Side-chain substitutions in a minibinder against a halobacterial N-acetyltransferase

The target was a RimJ/RimL family protein N-acetyltransferase from Halobacteria, or possibly one domain of it, with the sequence: MPGPVFLTGDDVTLRTVERDDLDFLQRNRNHPAVRRWMPRVQPENREQLEADFEGYMSDTGGVNLLACVDGDAVGFCSLFDVNHDSGRAELAAWVTPDAQGAGYGTEAAELLVEYAFAERRLHRLVAGALATNEPSRAGLETLGFVEEGRQRDQYFVDGEYVDRVLYGLLESEWRNGAS

The site comprised an N-terminal strand and its flanking loops (P4 to D10), the nearby R15, a helical face running from E110 to E119, and residues around L143 and W174.

The starting binder had 94 residues: SYRSLHPPPYKDNPDDPAYLEELRALIVKRAEAFAREYGLDEDEARRRVEAARTFDELVDAYVAVHGSVEGASATIYIYFRGDKLVLIVRVDYR

The two are predicted to dock like this:
Amino acid sequence: MPGPVFLTGDDVTLRTVERDDLDFLQRNRNHPAVRRWMPRVQPENREQLEADFEGYMSDTGGVNLLACVDGDAVGFCSLFDVNHDSGRAELAAWVTPDAQGAGYGTEAAELLVEYAFAERRLHRLVAGALATNEPSRAGLETLGFVEEGRQRDQYFVDGEYVDRVLYGLLESEWRNGAS
Amino acid sequence: SYRSLHPPPYKDNPDDPAYLEELRALIVKRAEAFAREYGLDEDEARRRVEAARTFDELVDAYVAVHGSVEGASATIYIYFRGDKLVLIVRVDYR
Repeated sequence: MPGPVFLTGDDVTLRTVERDDLDFLQRNRNHPAVRRWMPRVQPENREQLEADFEGYMSDTGGVNLLACVDGDAVGFCSLFDVNHDSGRAELAAWVTPDAQGAGYGTEAAELLVEYAFAERRLHRLVAGALATNEPSRAGLETLGFVEEGRQRDQYFVDGEYVDRVLYGLLESEWRNGAS
Repeated sequence: SYRSLHPPPYKDNPDDPAYLEELRALIVKRAEAFAREYGLDEDEARRRVEAARTFDELVDAYVAVHGSVEGASATIYIYFRGDKLVLIVRVDYR
């Protein structure tokens, strides 16, 4: 069961990750329709999920939240690789197979972007997506992220090498683009 | 507490009737949902928001709904993304 609400949007709430959520995380991080977009090819057992929970998910340097709709977990999002000297962090999100296609990942990202700039006083956010991940790329572009580069053949996914597209967003762009 | 990203053209007139109508509708929906989530009186949450006549009163009413949960407080962000009014709430617990 997800923890208390931290951020609330139109359809999505972002809630704290609790130990009871590890079954949800393990099931989805091993699911083909989720892990192919990370991408992740190695299976993850419960001990690995426990280590992540006690490690980066509980570290105050980053932000790790469950995306929820009507109280039910539908995804996960995070700010990680936070560099406060330069005011930069990376943003990632994923959505369960059944909830994909409804804009929940984009809304979760929007909530984190506003939080990152308004409360964590960051200057720049980065994100990456597989070149073939059109929904994620569309979501990032809708939020005003700008394509900054392309890492050719960065990953091997579904029998093929796939590029990773790199995106960036500056706080000033967020404020000027938001109206 | 409240933080605002008022978009043009409403930046200098937060009490514009069209803006308040849209914002009120959104806040009523959100206040009812929050009350339902925490087992609070949904009708009271809705009425508190509906009684507000100005931007400041709307925001204060919505913040007060969150304050009905012990130890909770709210920071509210409001802006437009394209034509969509966006309302984000950060909830803090003590």

It met the target mainly through its first helix and two strands. Each mutant was made from, and compared with, the current lead, the best design up to that point. All structures and outcomes were predictions, with no affinity measurements behind them. Residues below belong to the binder unless assigned to the target.

1. R30E with R90K ranked far lower than the starting design. R30, in the first helix, had formed a salt bridge with target D10, while R90, in the second strand, paired with target E119 and lay against target F6, L7 and Y115. The mutant could not be placed reliably. Glutamate may have repelled the acidic partner, and lysine lacks arginine's flat packing surface, but neither substitution was tested alone.

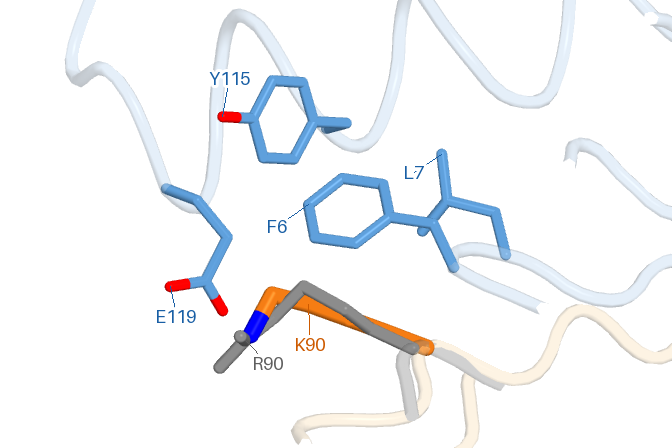
R90K beside target F6, L7, Y115 and E119, with the old side chain gray, the new one orange and target residues blue. The close-ups each come from a single predicted structure, whose polar contacts are dashed; the discussion ignores those that don't recur across predictions.

2. Predicted affinity fell sharply with V89Y and Y93N. In the second strand, V89 had shared a backbone hydrogen bond with target T8, and Y93 had rested on target P4 while bonding to the backbone of target V5. No dependable pose emerged, although losing an aromatic ring against proline was a plausible cost.

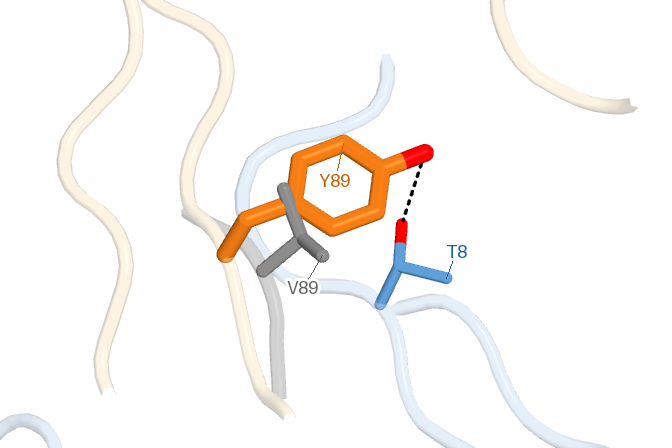
V89Y beside target T8.

3. V91K with Y93L was computed to be strongly unfavorable. V91 had paired backbone to backbone with target F6. The new geometry was uncertain, but adding a charge here and removing the ring beside target P4 may have unsettled the strand pairing.

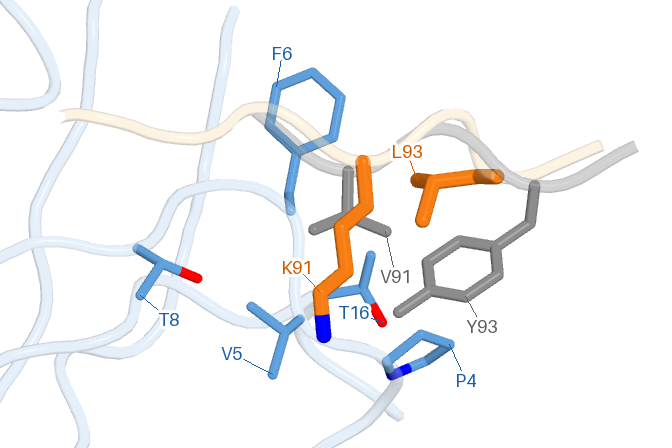
Y93L and V91K with target P4, V5, F6 and T8.

4. The mutant carrying Y79D and V89Q ranked far lower. Y79, in the first strand, had hydrogen-bonded to target E110 and leaned on target W174 and A178. Aspartate would bring negative charge toward an acidic surface, though without a trustworthy pose this remained an inference.

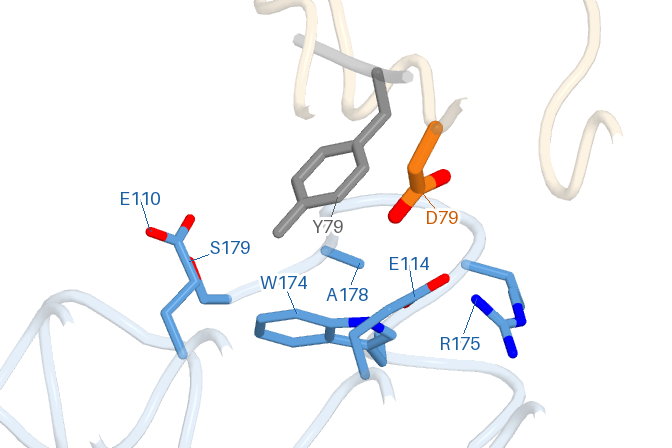
Y79D with target E110, E114, W174 and A178.

5. Combining F80T with V89Q lowered predicted affinity greatly. F80 had touched target S179 and bonded to its backbone. The binding mode was unresolved, and the contacts did not explain the loss, since threonine and glutamine can both make backbone hydrogen bonds.

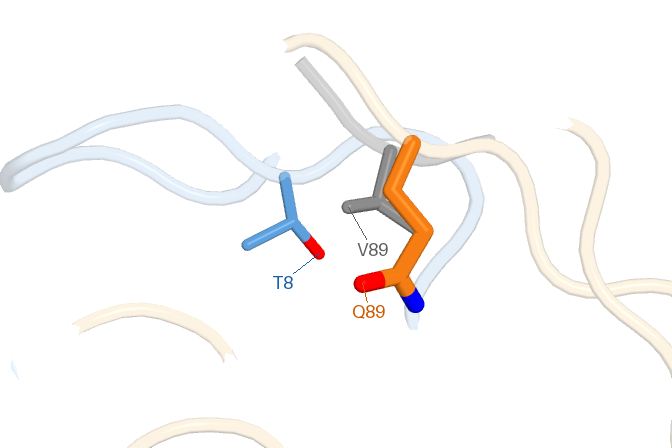
V89Q beside target T8.

6. L5H with R81K ranked lower. The loop residue L5 had lain against target R175, and R81, in the first strand, had paired with target E110 while touching target L143. The mutant's position was unclear. Lysine kept the charge, so its shorter reach or the loss of leucine's nonpolar surface may have mattered.

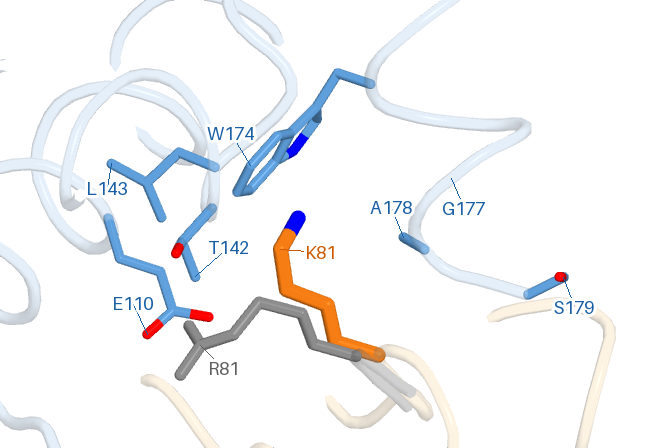
R81K with target E110, T142, L143 and W174.

7. L87Y and I88V together were computed to be highly unfavorable. L87 had only grazed the target, whereas its strand neighbor I88 sat against target L111 and E114. Valine might have underfilled that space, or tyrosine crowded its surroundings, but no reliable complex was available to decide.

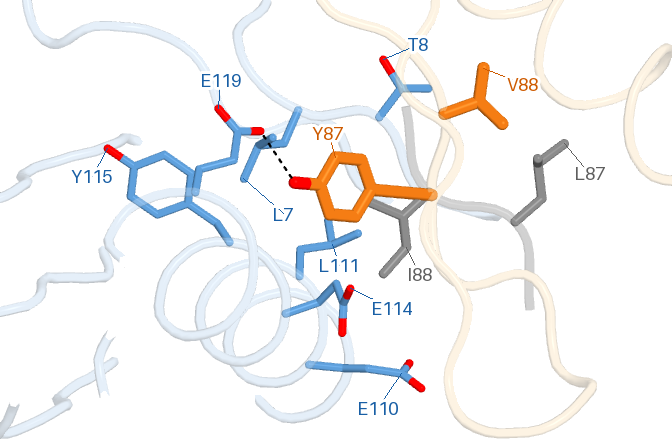
I88V and L87Y with target L7, T8, L111 and E114.

8. Predicted affinity dropped steeply with L87A and R90E. Although the mutant found no convincing pose, the charge reversal offered a likely reason: it put an acid where R90 had paired with target E119.

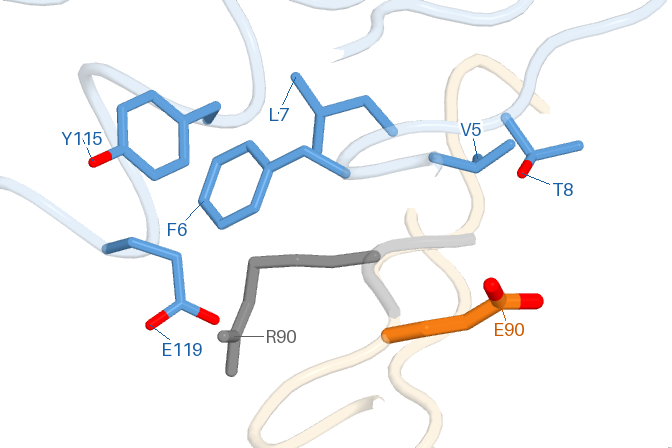
R90E with target F6, L7, Y115 and E119.

9. L5N with I88G ranked far below the current lead. Both removed nonpolar bulk, beside target R175 and L111 respectively, and the complex was poorly defined. Glycine, which lacks a side chain and disfavors strands, may also have loosened the binder's fold.

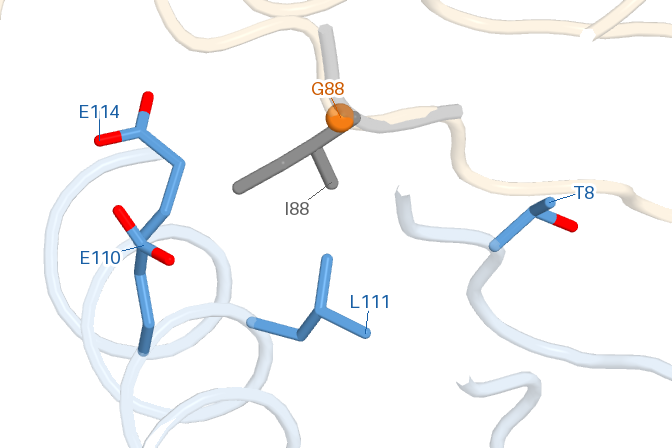
I88G with target L111 and E114.

10. P7T with R30Y was computed to be unfavorable. The loop residue P7 had scarcely reached the target, while R30 had engaged target D10 and the backbone of target G9. New contacts could not be assigned, but tyrosine's inability to form the salt bridge suggested an explanation.

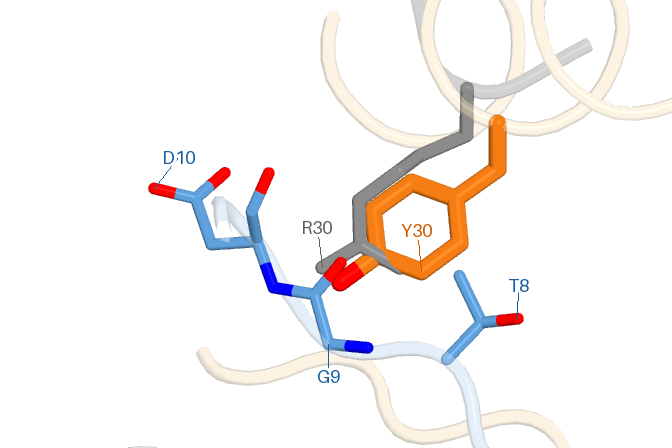
R30Y with target T8, G9 and D10.

11. With G82S and R90E, predicted affinity fell heavily. G82 lay in a loop without lasting target contact, and the mutant had no credible placement. A second large loss involving R90E strengthened the suspicion that an acid was unsuitable near target E119.

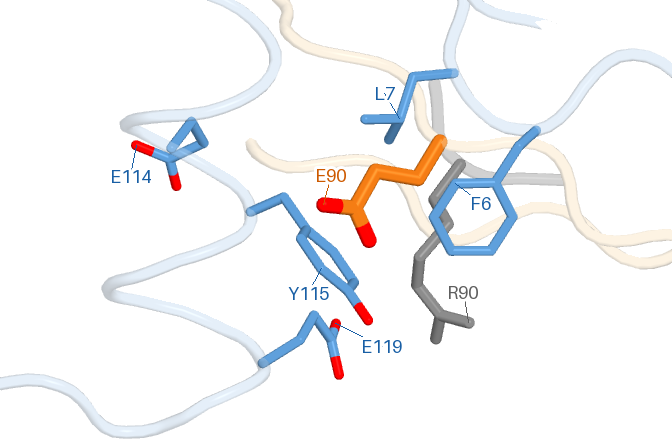
R90E laid onto the earlier design's pose, with target F6, L7, Y115 and E119.

12. F80Y with V89T ranked far higher and became the current lead. T89 kept the backbone bond to target T8, whereas Y80 gave up the bond to target S179 and only brushed the target's tail. Elsewhere, L5 gained contact with target A118, and H6 bonded to target E114 and settled against target W174. Unlike the tyrosine and glutamine tried earlier, threonine retains valine's strand-favoring branched shape, which may have helped, but neither substitution could be credited separately.

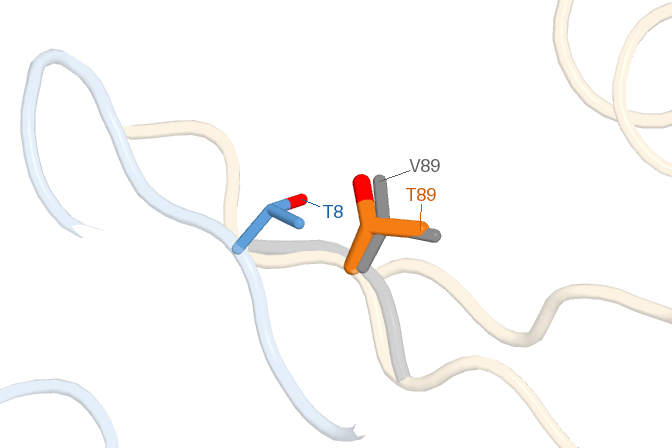
V89T beside target T8.

13. Predicted affinity rose with L26K and Y93W, and both were carried into the current lead. In the first helix, L26 had hardly reached target D10, but K26 formed a salt bridge with it. W93 preserved the contacts with target P4 and V5, consistent with a preference for an aromatic hydrogen-bond donor, which neither asparagine nor leucine had supplied. R30 and F34 also gained packing against target T8 and V5, respectively.

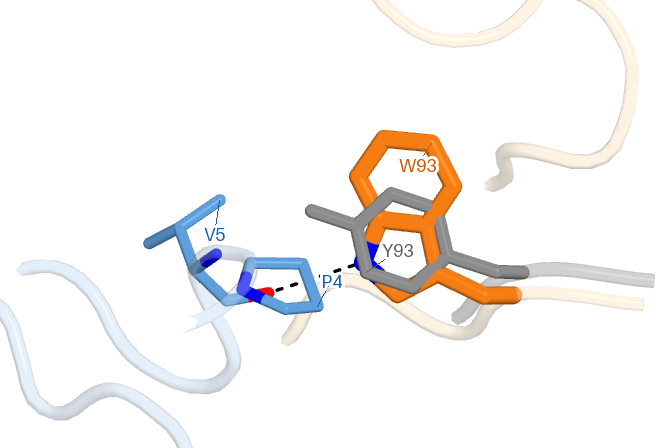
Y93W with target P4 and V5.

14. P7A with E37V ranked far lower than the current lead. A7 lost a marginal contact with target R175, and valine could not maintain the salt bridge from the first helix to target R15. Packing of F34 on target V5 and R90 on target Y115 also disappeared. New contacts, including a salt bridge from R36 to target D70, apparently did not compensate.

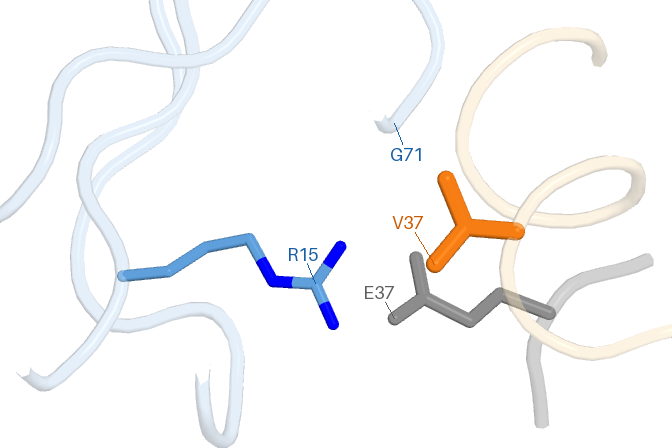
E37V with target R15 and G71.

15. H6R with D92S left the ranking essentially unchanged, and the current lead was retained. H6 had hydrogen-bonded to target E114 and R175 and touched target W174. R6 instead lay against target R175 and A178, close to the former's like charge, while S92 lost a faint contact with target F6. Added packing, including Y77 against target E119, may have offset the lost bonds.

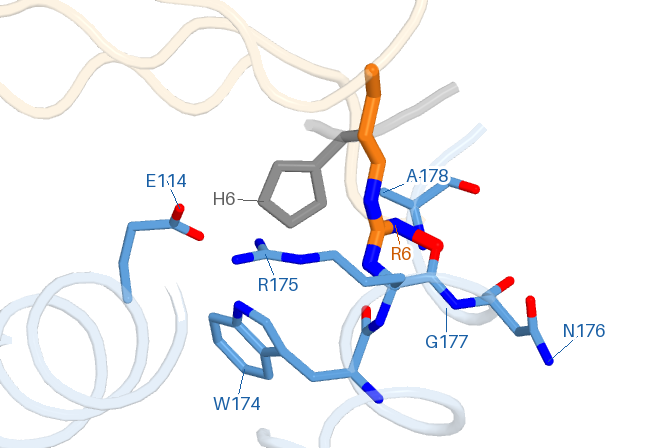
H6R with target E114, W174, R175 and A178.

16. L5F with E37Q was computed to be unfavorable. Phenylalanine, though larger, lost leucine's snug contact with target A118 and R175. Glutamine barely reached target R15, suggesting that glutamate's charge mattered beyond its shape, and F34 again parted from target V5.

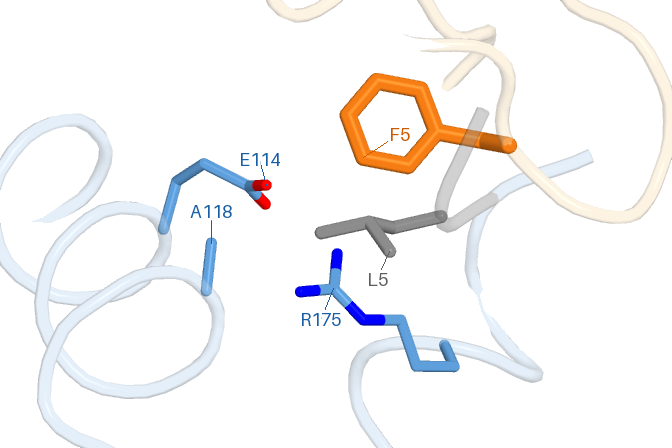
L5F with target E114, A118 and R175.

17. Y79E and R90W produced a large fall in predicted affinity. Y79 had only skimmed the target in the current lead, and E79 touched target A178. W90 retained contact with target L7 but lost target F6, Y115 and the E119 salt bridge, so aromatic bulk seemed a poor replacement for arginine's reach and charge.

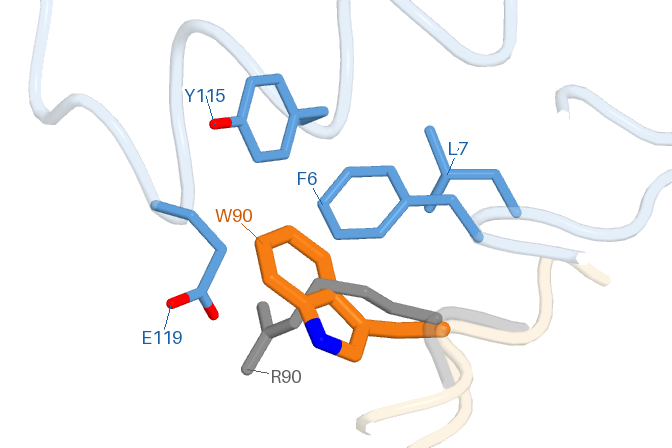
R90W with target F6, L7, Y115 and E119.

18. R30K with E37R ranked far lower. K30 hydrogen-bonded to target T8 but no longer paired with target D10, and R37 placed a positive charge beside target R15. Losing both salt bridges from the same helix probably contributed, as may the accompanying loss of packing on target V5 and Y115.

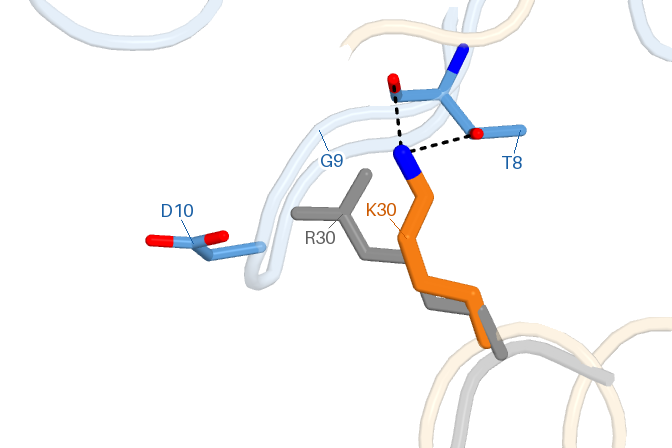
R30K with target T8, G9 and D10.

The best design overall was mutant 13, carrying L26K, F80Y, V89T and Y93W. It ranked far above the start and had a confidently predicted interface. Its sequence was: SYRSLHPPPYKDNPDDPAYLEELRAKIVKRAEAFAREYGLDEDEARRRVEAARTFDELVDAYVAVHGSVEGASATIYIYYRGDKLVLITRVDWR

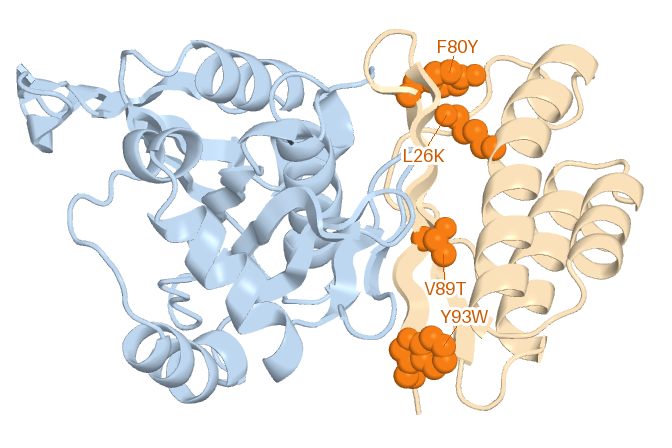
The final complex, with the target pale blue, the binder pale orange and side chains differing from the start as orange spheres.

The predictions favored a binder whose second strand paired with target F6 and T8 through compact, branched residues, valine at 91 and threonine at 89. Along that strand they favored isoleucine at 88 against target L111, arginine at 90 spanning target F6, L7, Y115 and E119, and an aromatic hydrogen-bond donor at 93 against target P4 and V5. Complementary charges surrounded this core: K26 and R30 faced target D10, E37 faced target R15, and R81 faced target E110. L5, H6 and Y77 covered the target's helices, while F34 and Y38 lay against target V5.

Designs fared worse in prediction when they placed like charges at these salt bridges, neutralized position 37, exchanged interface arginines for lysine, shortened position 88 or removed the ring at 93. Because every mutant carried two substitutions, these preferences remained inferences about individual positions.